Mutating an antibody Fv against an ArnR1-like protein

The target was an ArnR1-like winged helix-turn-helix domain-containing protein from a Candidatus Verstraetearchaeota archaeon.

Target sequence: MLEVRNKHRGDSQKMSEEKLSETELAILDALRKGMTSRGDISKHVMKIVAKSRQYGGSAALRGFAIVFGDSLESLVKKGILEKKGGIFGEKYSLTDKGKEIVARYEEELNKLKAD

Starting Fv, numbered sequentially along each chain: VH: QVQLPESGPRLVKPSETLSLTCSVSGELKSKEVSLWTWIRQHPGKGLEWIGNILEFGSTNYSPSLKTRLTISIDTSKNQFYLRLNSATAADTAVYYCARRLFDFATGRYINSGLDVWGQGTTVTVSS VL: DIVMTQSPLSLPVTPGEPASISCRSSQSLEDSNGNNYLDWYLQKPGQSPQLLIYLASKRASGVPDRFSGSGSGTYFTLKISRVEAEDVGVYYCMQSVDDDLTFGQGTKVEIK

Here is the predicted structure of the unmutated complex.
């Protein structure tokens, strides 16, 4: 798990420490690049994590689906993402908190290589 | 409609490398992730899975072939490839490429069927 | 490796009659969500295999409703309610619960 630390932040948020997993960081990268649907985000995230992991089989892909889904919902619960829509398809966006996290860790996010 | 023609030399000499290409054509756009698969069938026998490659490059190989096997993909050409080193007569077979799709949009359902197959190409390993 | 065992290996049929093929696996094909990763394929004479059934019971696009799949865990059945002449060929089950795929030995269906 990649540990992410506060630096140049305001009063209350400067004192907190947040840990974001590789999958959570990849989700944030997708959103800062304008992806909003679960399908687009998942495909982007898979591109990033497949470069460092072997996902060429059915069991491995099911494992990814579980971790991806859990990571996405965790970010919503933490107030980093908000979820809109429902039965037709869910769309995600960064909250103000999420935008601050993305800005704080822009250099680290830039190191993620989807290509 | 997706098509998966296989191509490559039909005759391979023992100890040489068996090399095949699967060309992917037709409508490929989808939310799903593609898993590209090689399967073979020895004369008069059943189907044997060789290996898969994820459209993003990760592979999984049959344990019995793993030490001799390389599967690769070139997404700019819509092709994926099979290389099997140190060929023997036991590698004589019809070789198929096939596709399987995974759907992550719902988070629950994964299509595990090999829903598209190539027509097959016969490779003979002989002096 | 998960071993897949089909029965029978040879099945002579009369057109219009029902047919049934079973497939047993050495390990459960069910994932934690209750999905059973068992497919059925038909290879007609001189043709590539074609998908009939996936996830144990779901018919692939274009497959007639006379084909049905059932079962869970380690035992699965393909049924043809009324066999037609074009149904001849070799039927294979395949598991994809693991990363490594394995096929059954095949069941040859032919007209008596």
């Amino acid at each position: 798990m990649l540990e992410v630390r506060n630096k140049h932040r305001g009063d209350s948020q400067k004192m907190s420490e947040e840990k974001l997993s590789e999958t959570e960081l990849a989700i944030l990268d997708a959103l800062r690049k304008g992806m909003t649907s679960r399908g687009d985000i998942s495909k982007h995230v898979m591109k990033i994590v497949a470069k460092s992991r072997q996902y060429g089989g059915s069991a491995a892909l099911r494992g990814f689906a579980i971790v991806f889904g859990d990571s996405l919902e965790s970010l919503v619960k933490k107030g980093i993402l908000e979820k809109k829509g429902g039965i037709f398809g869910e769309k995600y966006s960064l909250t103000d908190k999420g935008k601050e996290i993305v800005a704080r860790y822009e250099e680290e996010l830039n190191k993620l290589k989807a290509d | 409609q997706v098509q998966l023609p296989e191509s490559g030399p039909r005759l391979v000499k023992p100890s040489e490398t068996l090399s095949l290409t699967c060309s992917v054509s037709g409508e490929l756009k989808s939310k799903e992730v593609s898993l590209w698969t090689w399967i073979r069938q020895h004369p008069g026998k059943g189907l044997e899975w060789i290996g898969n490659i994820l459209e993003f490059g990760s592979t999984n190989y049959s344990p019995s072939l793993k030490t001799r096997l390389t599967i690769s993909i070139d997404t700019s050409k819509n092709q994926f490839y099979l290389r099997l080193n140190s060929a023997t007569a036991a590698d004589t077979a019809v070789y198929y490429c096939a596709r399987r799709l995974f759907d992550f949009a719902t988070g629950r359902y994964i299509n595990s069927g090999l829903d598209v197959w190539g027509q097959g190409t016969t490779v003979t390993v002989s002096s | 490796d998960i071993v897949m065992t089909q029965s029978p290996l040879s099945l002579p049929v009369t057109p219009g009659e029902p047919a049934s093929i079973s497939c047993r696996s050495s390990q459960s094909l069910e994932d934690s969500n209750g999905n059973n990763y068992l497919d059925w394929y038909l290879q007609k004479p001189g043709q590539s295999p074609q998908l009939l059934i996936y996830l144990a019971s779901k018919r692939a696009s274009g497959v007639p409703d006379r084909f049905s799949g059932s079962g869970s865990g380690t035992y699965f059945t393909l049924k043809i309610s009324r066999v037609e002449a074009e149904d001849v060929g070799v039927y294979y089950c395949m598991q994809s619960v693991d990363d490594d795929l394995t096929f059954g030995q095949g069941t040859k269906v032919e007209i008596k």

All structures and outcomes here were computed, not measured.

The first candidate carried heavy-chain F102Y and F104Y. F102 had rested against target S58 and L61, and F104 against target S42, M46, F64 and A65. This variant was predicted to bind far less tightly than the starting design, which remained the running best. It could not be placed reliably on the target, perhaps because the added hydroxyls were costly to bury against a largely nonpolar surface.

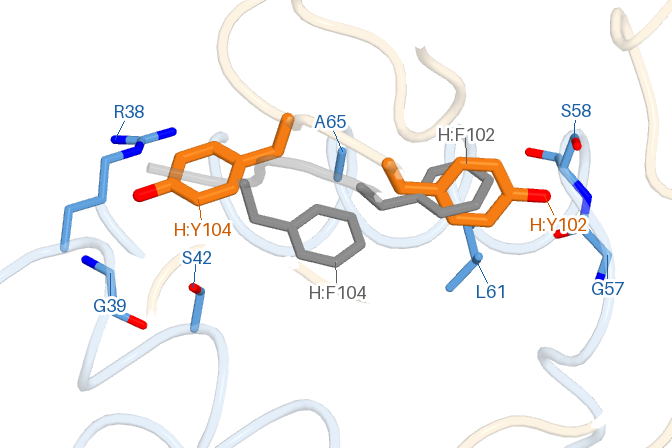
Heavy-chain F102Y and F104Y laid onto the earlier pose near target S42, S58, L61 and A65, with old side chains gray, new ones orange and target residues blue. Only one of the repeated predictions is pictured each time, with dashes for its possible hydrogen bonds; only those that persist from model to model count as bonds in the text.

Heavy-chain F102H changed the same ring beside target S58 and L61, while heavy-chain I110D replaced a side chain lying against target R62. Under these mutations, predicted affinity fell sharply. No dependable pose emerged, but both positions had become more polar, which may have cost hydrophobic packing.

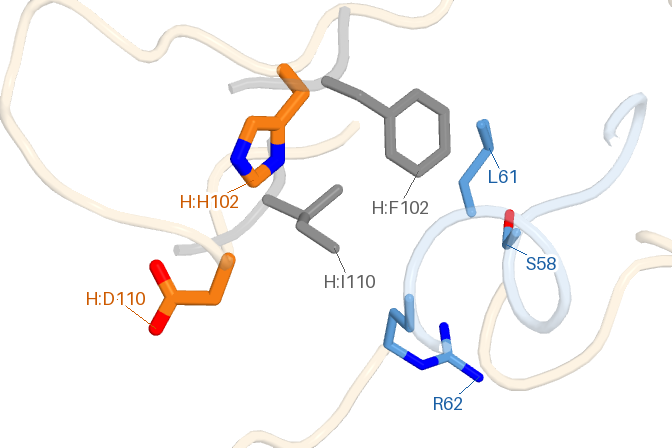
Heavy-chain F102H and I110D laid onto the earlier pose near target S58, L61 and R62.

The next candidate combined heavy-chain L54I and F102M with light-chain Y37K and L101Y. L54 had touched target M46, Y55 and L61, the last shared with F102. Y37 had leaned on target R62, and L101 had grazed target S58. The modelled complex was much looser than with the running best. Its geometry was uncertain, and although lysine might have repelled target R62, no single mutation could be blamed.

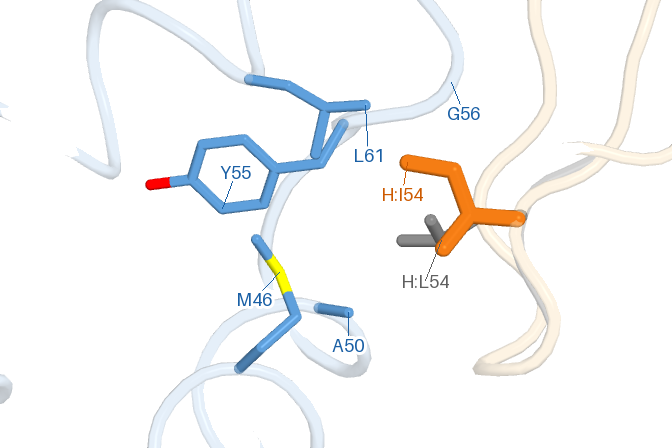
Heavy-chain L54I laid onto the earlier pose near target M46, Y55 and L61.

Heavy-chain S112D came with light-chain S96L. S112 had made no stable contact, while S96 had a backbone hydrogen bond to target R62. Given this pair, the binder was expected to bind worse. L96 kept the bond and D112 formed a salt bridge with target R62, but that arginine now lay near the equally positive heavy-chain R100. Packing against target M46, Y55 and G56 also thinned, and these costs probably outweighed the new bridge.

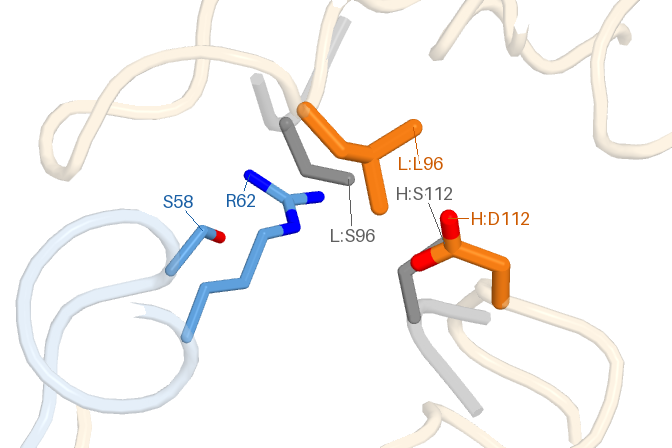
Light-chain S96L and heavy-chain S112D with target S58 and R62.

Light-chain V97S and L101I altered, respectively, a residue with a backbone hydrogen bond to target R62 and one that brushed target S58. This variant was predicted to bind about as tightly as the running best and was not kept. S97 preserved the bond, I101 made no lasting contact, and heavy-chain N60 reached target G57. A bond made through the backbone plausibly depended little on the side chain at light-chain 97.

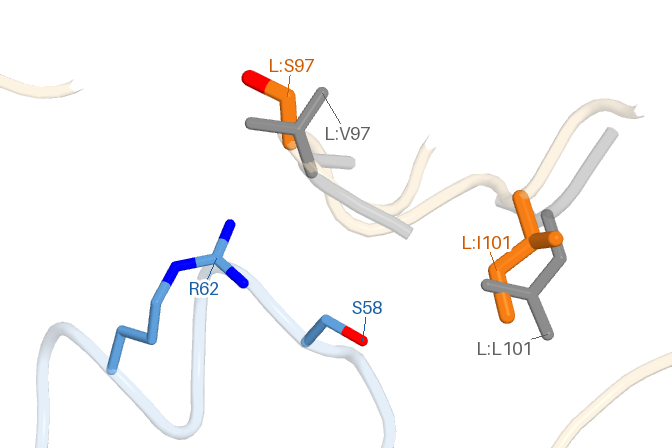
Light-chain V97S and L101I with target S58 and R62.

Light-chain D98E and D99H lay in the same loop, CDR-L3. D98 had only skimmed target S58, A59 and R62, whereas D99 had packed against target G57 and A59 and hydrogen-bonded to the backbone of target S58, A59 and A60. Under these mutations, computed affinity dropped steeply, and no reliable pose was found. Those backbone groups begin a helix, where exposed amides suit a carboxylate, so losing D99 was the likelier cause.

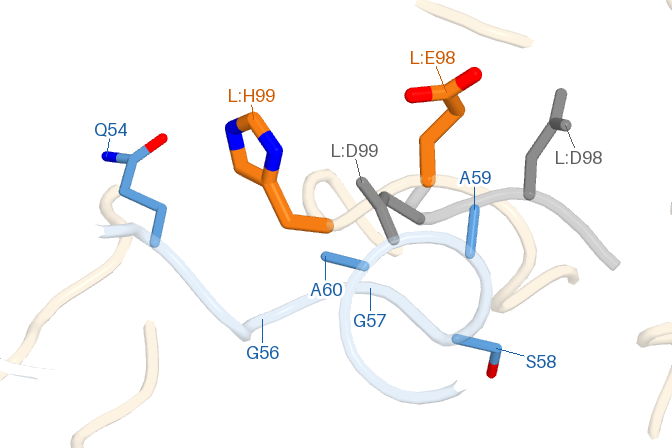
Light-chain D98E and D99H with target G57, S58, A59 and A60.

Heavy-chain G107P was paired with light-chain N35I. G107 had scarcely reached target R38, and N35 had no regular partner on the target. The modelled complex was tighter, and this candidate became the running best. P107 packed against target R38, while I35 still made no stable contact. Proline may have both added surface and stiffened CDR-H3, though it was never tested alone.

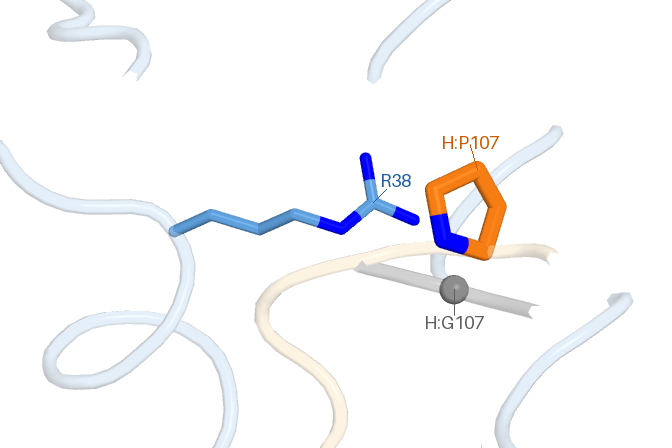
Heavy-chain G107P with target R38.

Onto that design went heavy-chain N111D and light-chain S96T. N111 had not consistently touched the target, and S96 had its backbone bond to target R62. Given both, the binder was expected to bind better, and they were carried forward. T96 made backbone hydrogen bonds to target S58 and R62, although heavy-chain F102 slipped off target S58. Threonine may have fitted better than the bulkier leucine tried earlier, and D111, still without direct contact, might have helped through its charge.

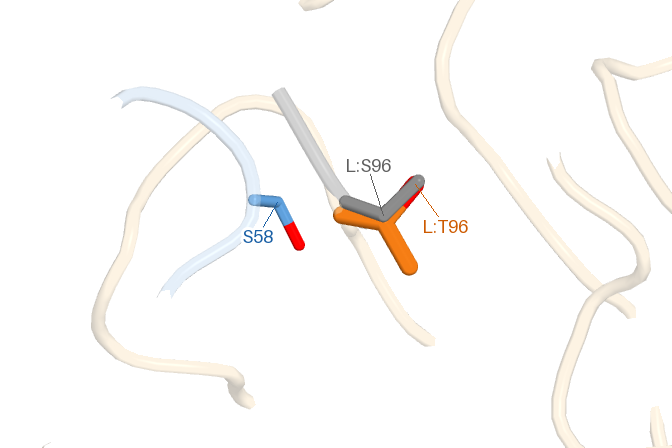
Light-chain S96T with target S58.

Heavy-chain K29I and K31Y removed two lysines from CDR-H1. K29 had no persistent contact, and K31 had grazed target K43. This variant was predicted to bind less tightly than the running best. Y31 gained a backbone hydrogen bond to target K43 as heavy-chain E32 lost its own. Packing was reshuffled too, with heavy-chain L54 leaving target M46 and heavy-chain F104 leaving target L61. New contacts from heavy-chain V33, L35 and F56 apparently did not compensate.

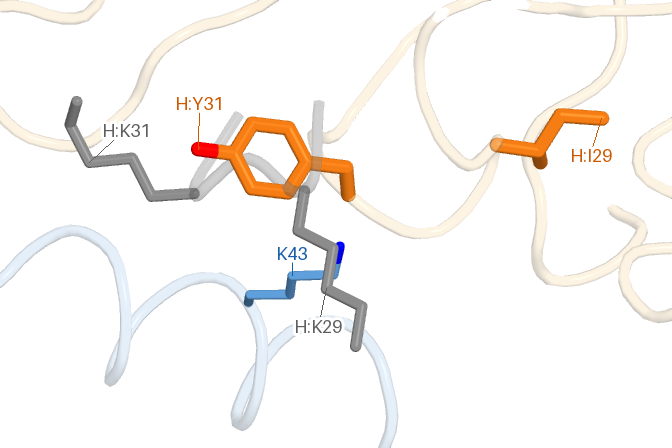
Heavy-chain K29I and K31Y near target K43, with the old binder laid onto the new pose.

Heavy-chain K31Y, at the edge of target K43, was next combined with light-chain D100S, at a position without stable contact. Under this pair, predicted affinity went down. Y31 settled against target G39, and S100 found no partner. Heavy-chain F104 again lost target L61, and heavy-chain R100 came near target R62, so poorer packing and charge repulsion may both have contributed.

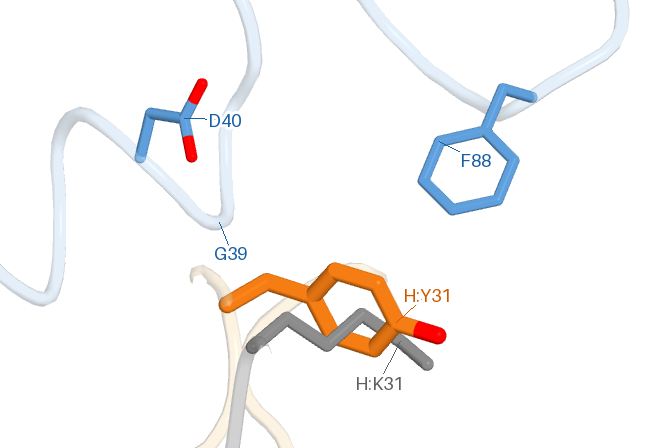
Heavy-chain K31Y with target G39, D40 and F88.

Heavy-chain S30A and T106A each removed a hydroxyl. S30 had a backbone hydrogen bond to target K43, and T106 had lightly touched target R38. The modelled complex was looser than with the running best. Both alanines kept those contacts, leaving the result largely unexplained, although heavy-chain F104 once more parted from target L61.

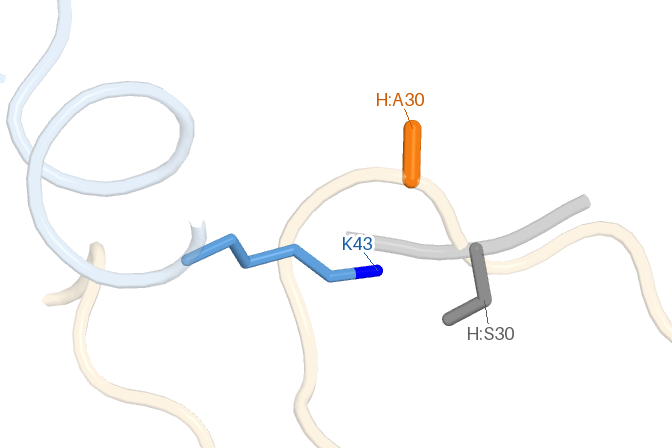
Heavy-chain S30A with target K43.

Another candidate joined heavy-chain K31Y, S34L and W36I with light-chain D100S. Of the old residues, only K31 had even a marginal contact, with target K43. Given all four, the binder was expected to bind better, and it became the running best. Y31 lay against target G39, heavy-chain S30 hydrogen-bonded to target D40, and heavy-chain P107 renewed its packing against target R38.

Since K31Y with D100S had fared worse on the same background, the difference lay in adding S34L and W36I. Neither new residue held on to the target, so they may have acted by reshaping CDR-H1.

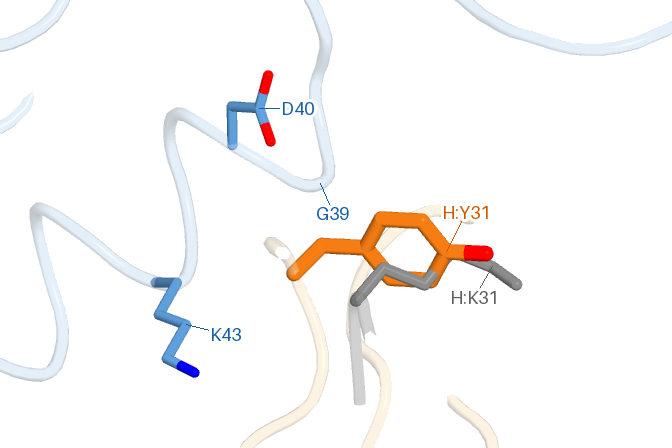
Heavy-chain K31Y with target G39, D40 and K43.

Heavy-chain S30E and S58T followed. The first serine had bonded to target D40. The second had bonded to the backbone of target R53 and Y55 and packed against target Q54 and Y55. Under these mutations, predicted affinity fell a long way. E30 made a backbone bond to target K43 but put a negative charge beside target D40. T58 still packed against the target loop but lacked the serine's hydrogen bonds, and heavy-chain T59 lost its bond to target Q54. Repulsion and a disturbed fit at the loop were both plausible causes.

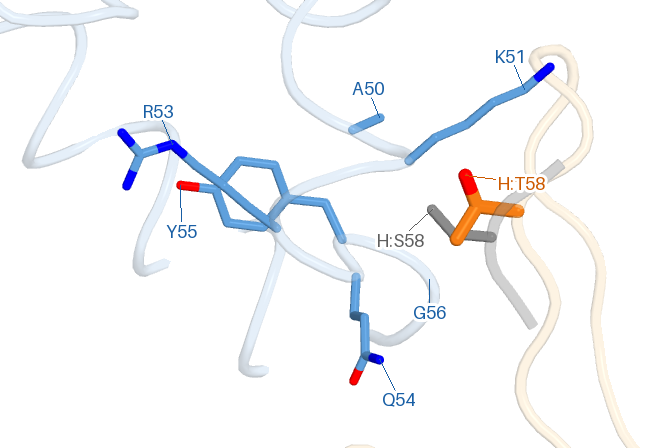
Heavy-chain S58T with target R53, Q54, Y55 and G56.

Heavy-chain F56Y was tried with light-chain D98Q. F56 had lain across target K43, M46 and K47, and D98 by now had a backbone hydrogen bond to target S58. The modelled complex was far looser than with the running best. Y56 kept the same neighbours, but Q98 merely brushed target A59 and R62, and heavy-chain V33 left target K43. The lost bond, the lost charge or an awkwardly placed hydroxyl could each have mattered.

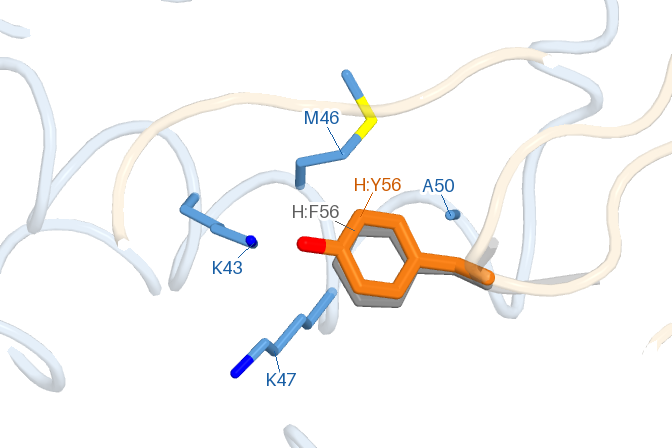
Heavy-chain F56Y with target K43, M46, K47 and A50.

Heavy-chain Y31R, E32R, F56L and T59Y came together. Y31 had touched target G39, and F56 target K43, M46 and K47, while E32 and T59 had backbone bonds to target K43 and Q54, respectively. Given this set, the binder was expected to bind worse. R31 kept its contact and Y59 added packing against target Q54, but R32 and L56 largely let go of target K43, and heavy-chain S30 lost target D40. The arginines probably sat poorly near the target's lysine, and leucine offered less surface than the ring.

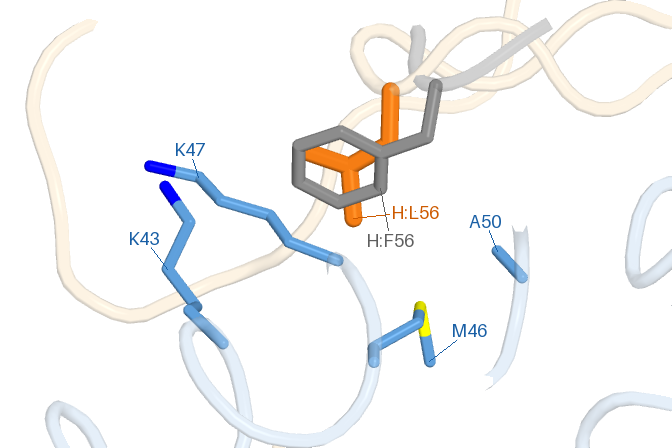
Heavy-chain F56L with target K43, M46, K47 and A50.

The best design overall carried heavy-chain K31Y, S34L, W36I, G107P and N111D with light-chain N35I, S96T and D100S. It was predicted to bind far better than the start, through a confidently modelled interface.

Its sequence was: VH: QVQLPESGPRLVKPSETLSLTCSVSGELKSYEVLLITWIRQHPGKGLEWIGNILEFGSTNYSPSLKTRLTISIDTSKNQFYLRLNSATAADTAVYYCARRLFDFATPRYIDSGLDVWGQGTTVTVSS VL: DIVMTQSPLSLPVTPGEPASISCRSSQSLEDSNGINYLDWYLQKPGQSPQLLIYLASKRASGVPDRFSGSGSGTYFTLKISRVEAEDVGVYYCMQTVDDSLTFGQGTKVEIK

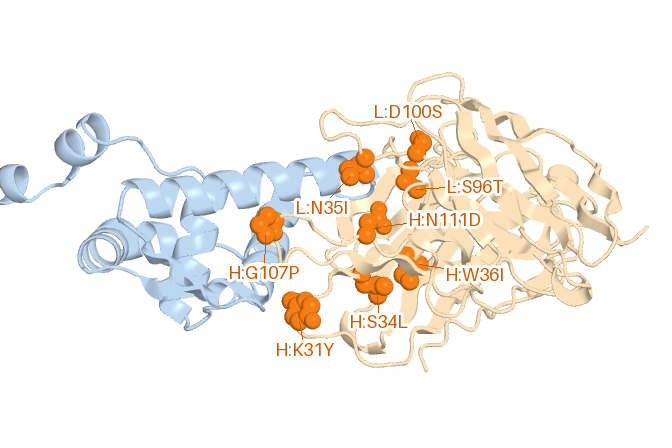
The whole final complex, with the target pale blue, the binder pale orange and side chains that differ from the start as orange spheres.

Because mutations always came in groups, the preferences at single positions remained inferences. The predictions favored nonpolar heavy-chain L54, F56, F102 and F104 over the surface around target M46, L61, F64 and A65, and an aspartate at light-chain 99 against the helix beginning at target S58. Around target S58 and R62 they favored light-chain Y37, T96 and D98, while light-chain 97 tolerated serine. Small hydrogen-bonding serines suited heavy-chain 30, facing target D40, and heavy-chain 58, facing the target's loop. Proline suited heavy-chain 107 beside target R38, and heavy-chain E55, never mutated, supplied a salt bridge to target K43.

The predictions disfavored more polar replacements for the phenylalanines, like charges near target D40, K43 or R62, and lost bonds to the target's backbone. The predicted gains came from keeping the central contacts and adjusting the loop residues around them.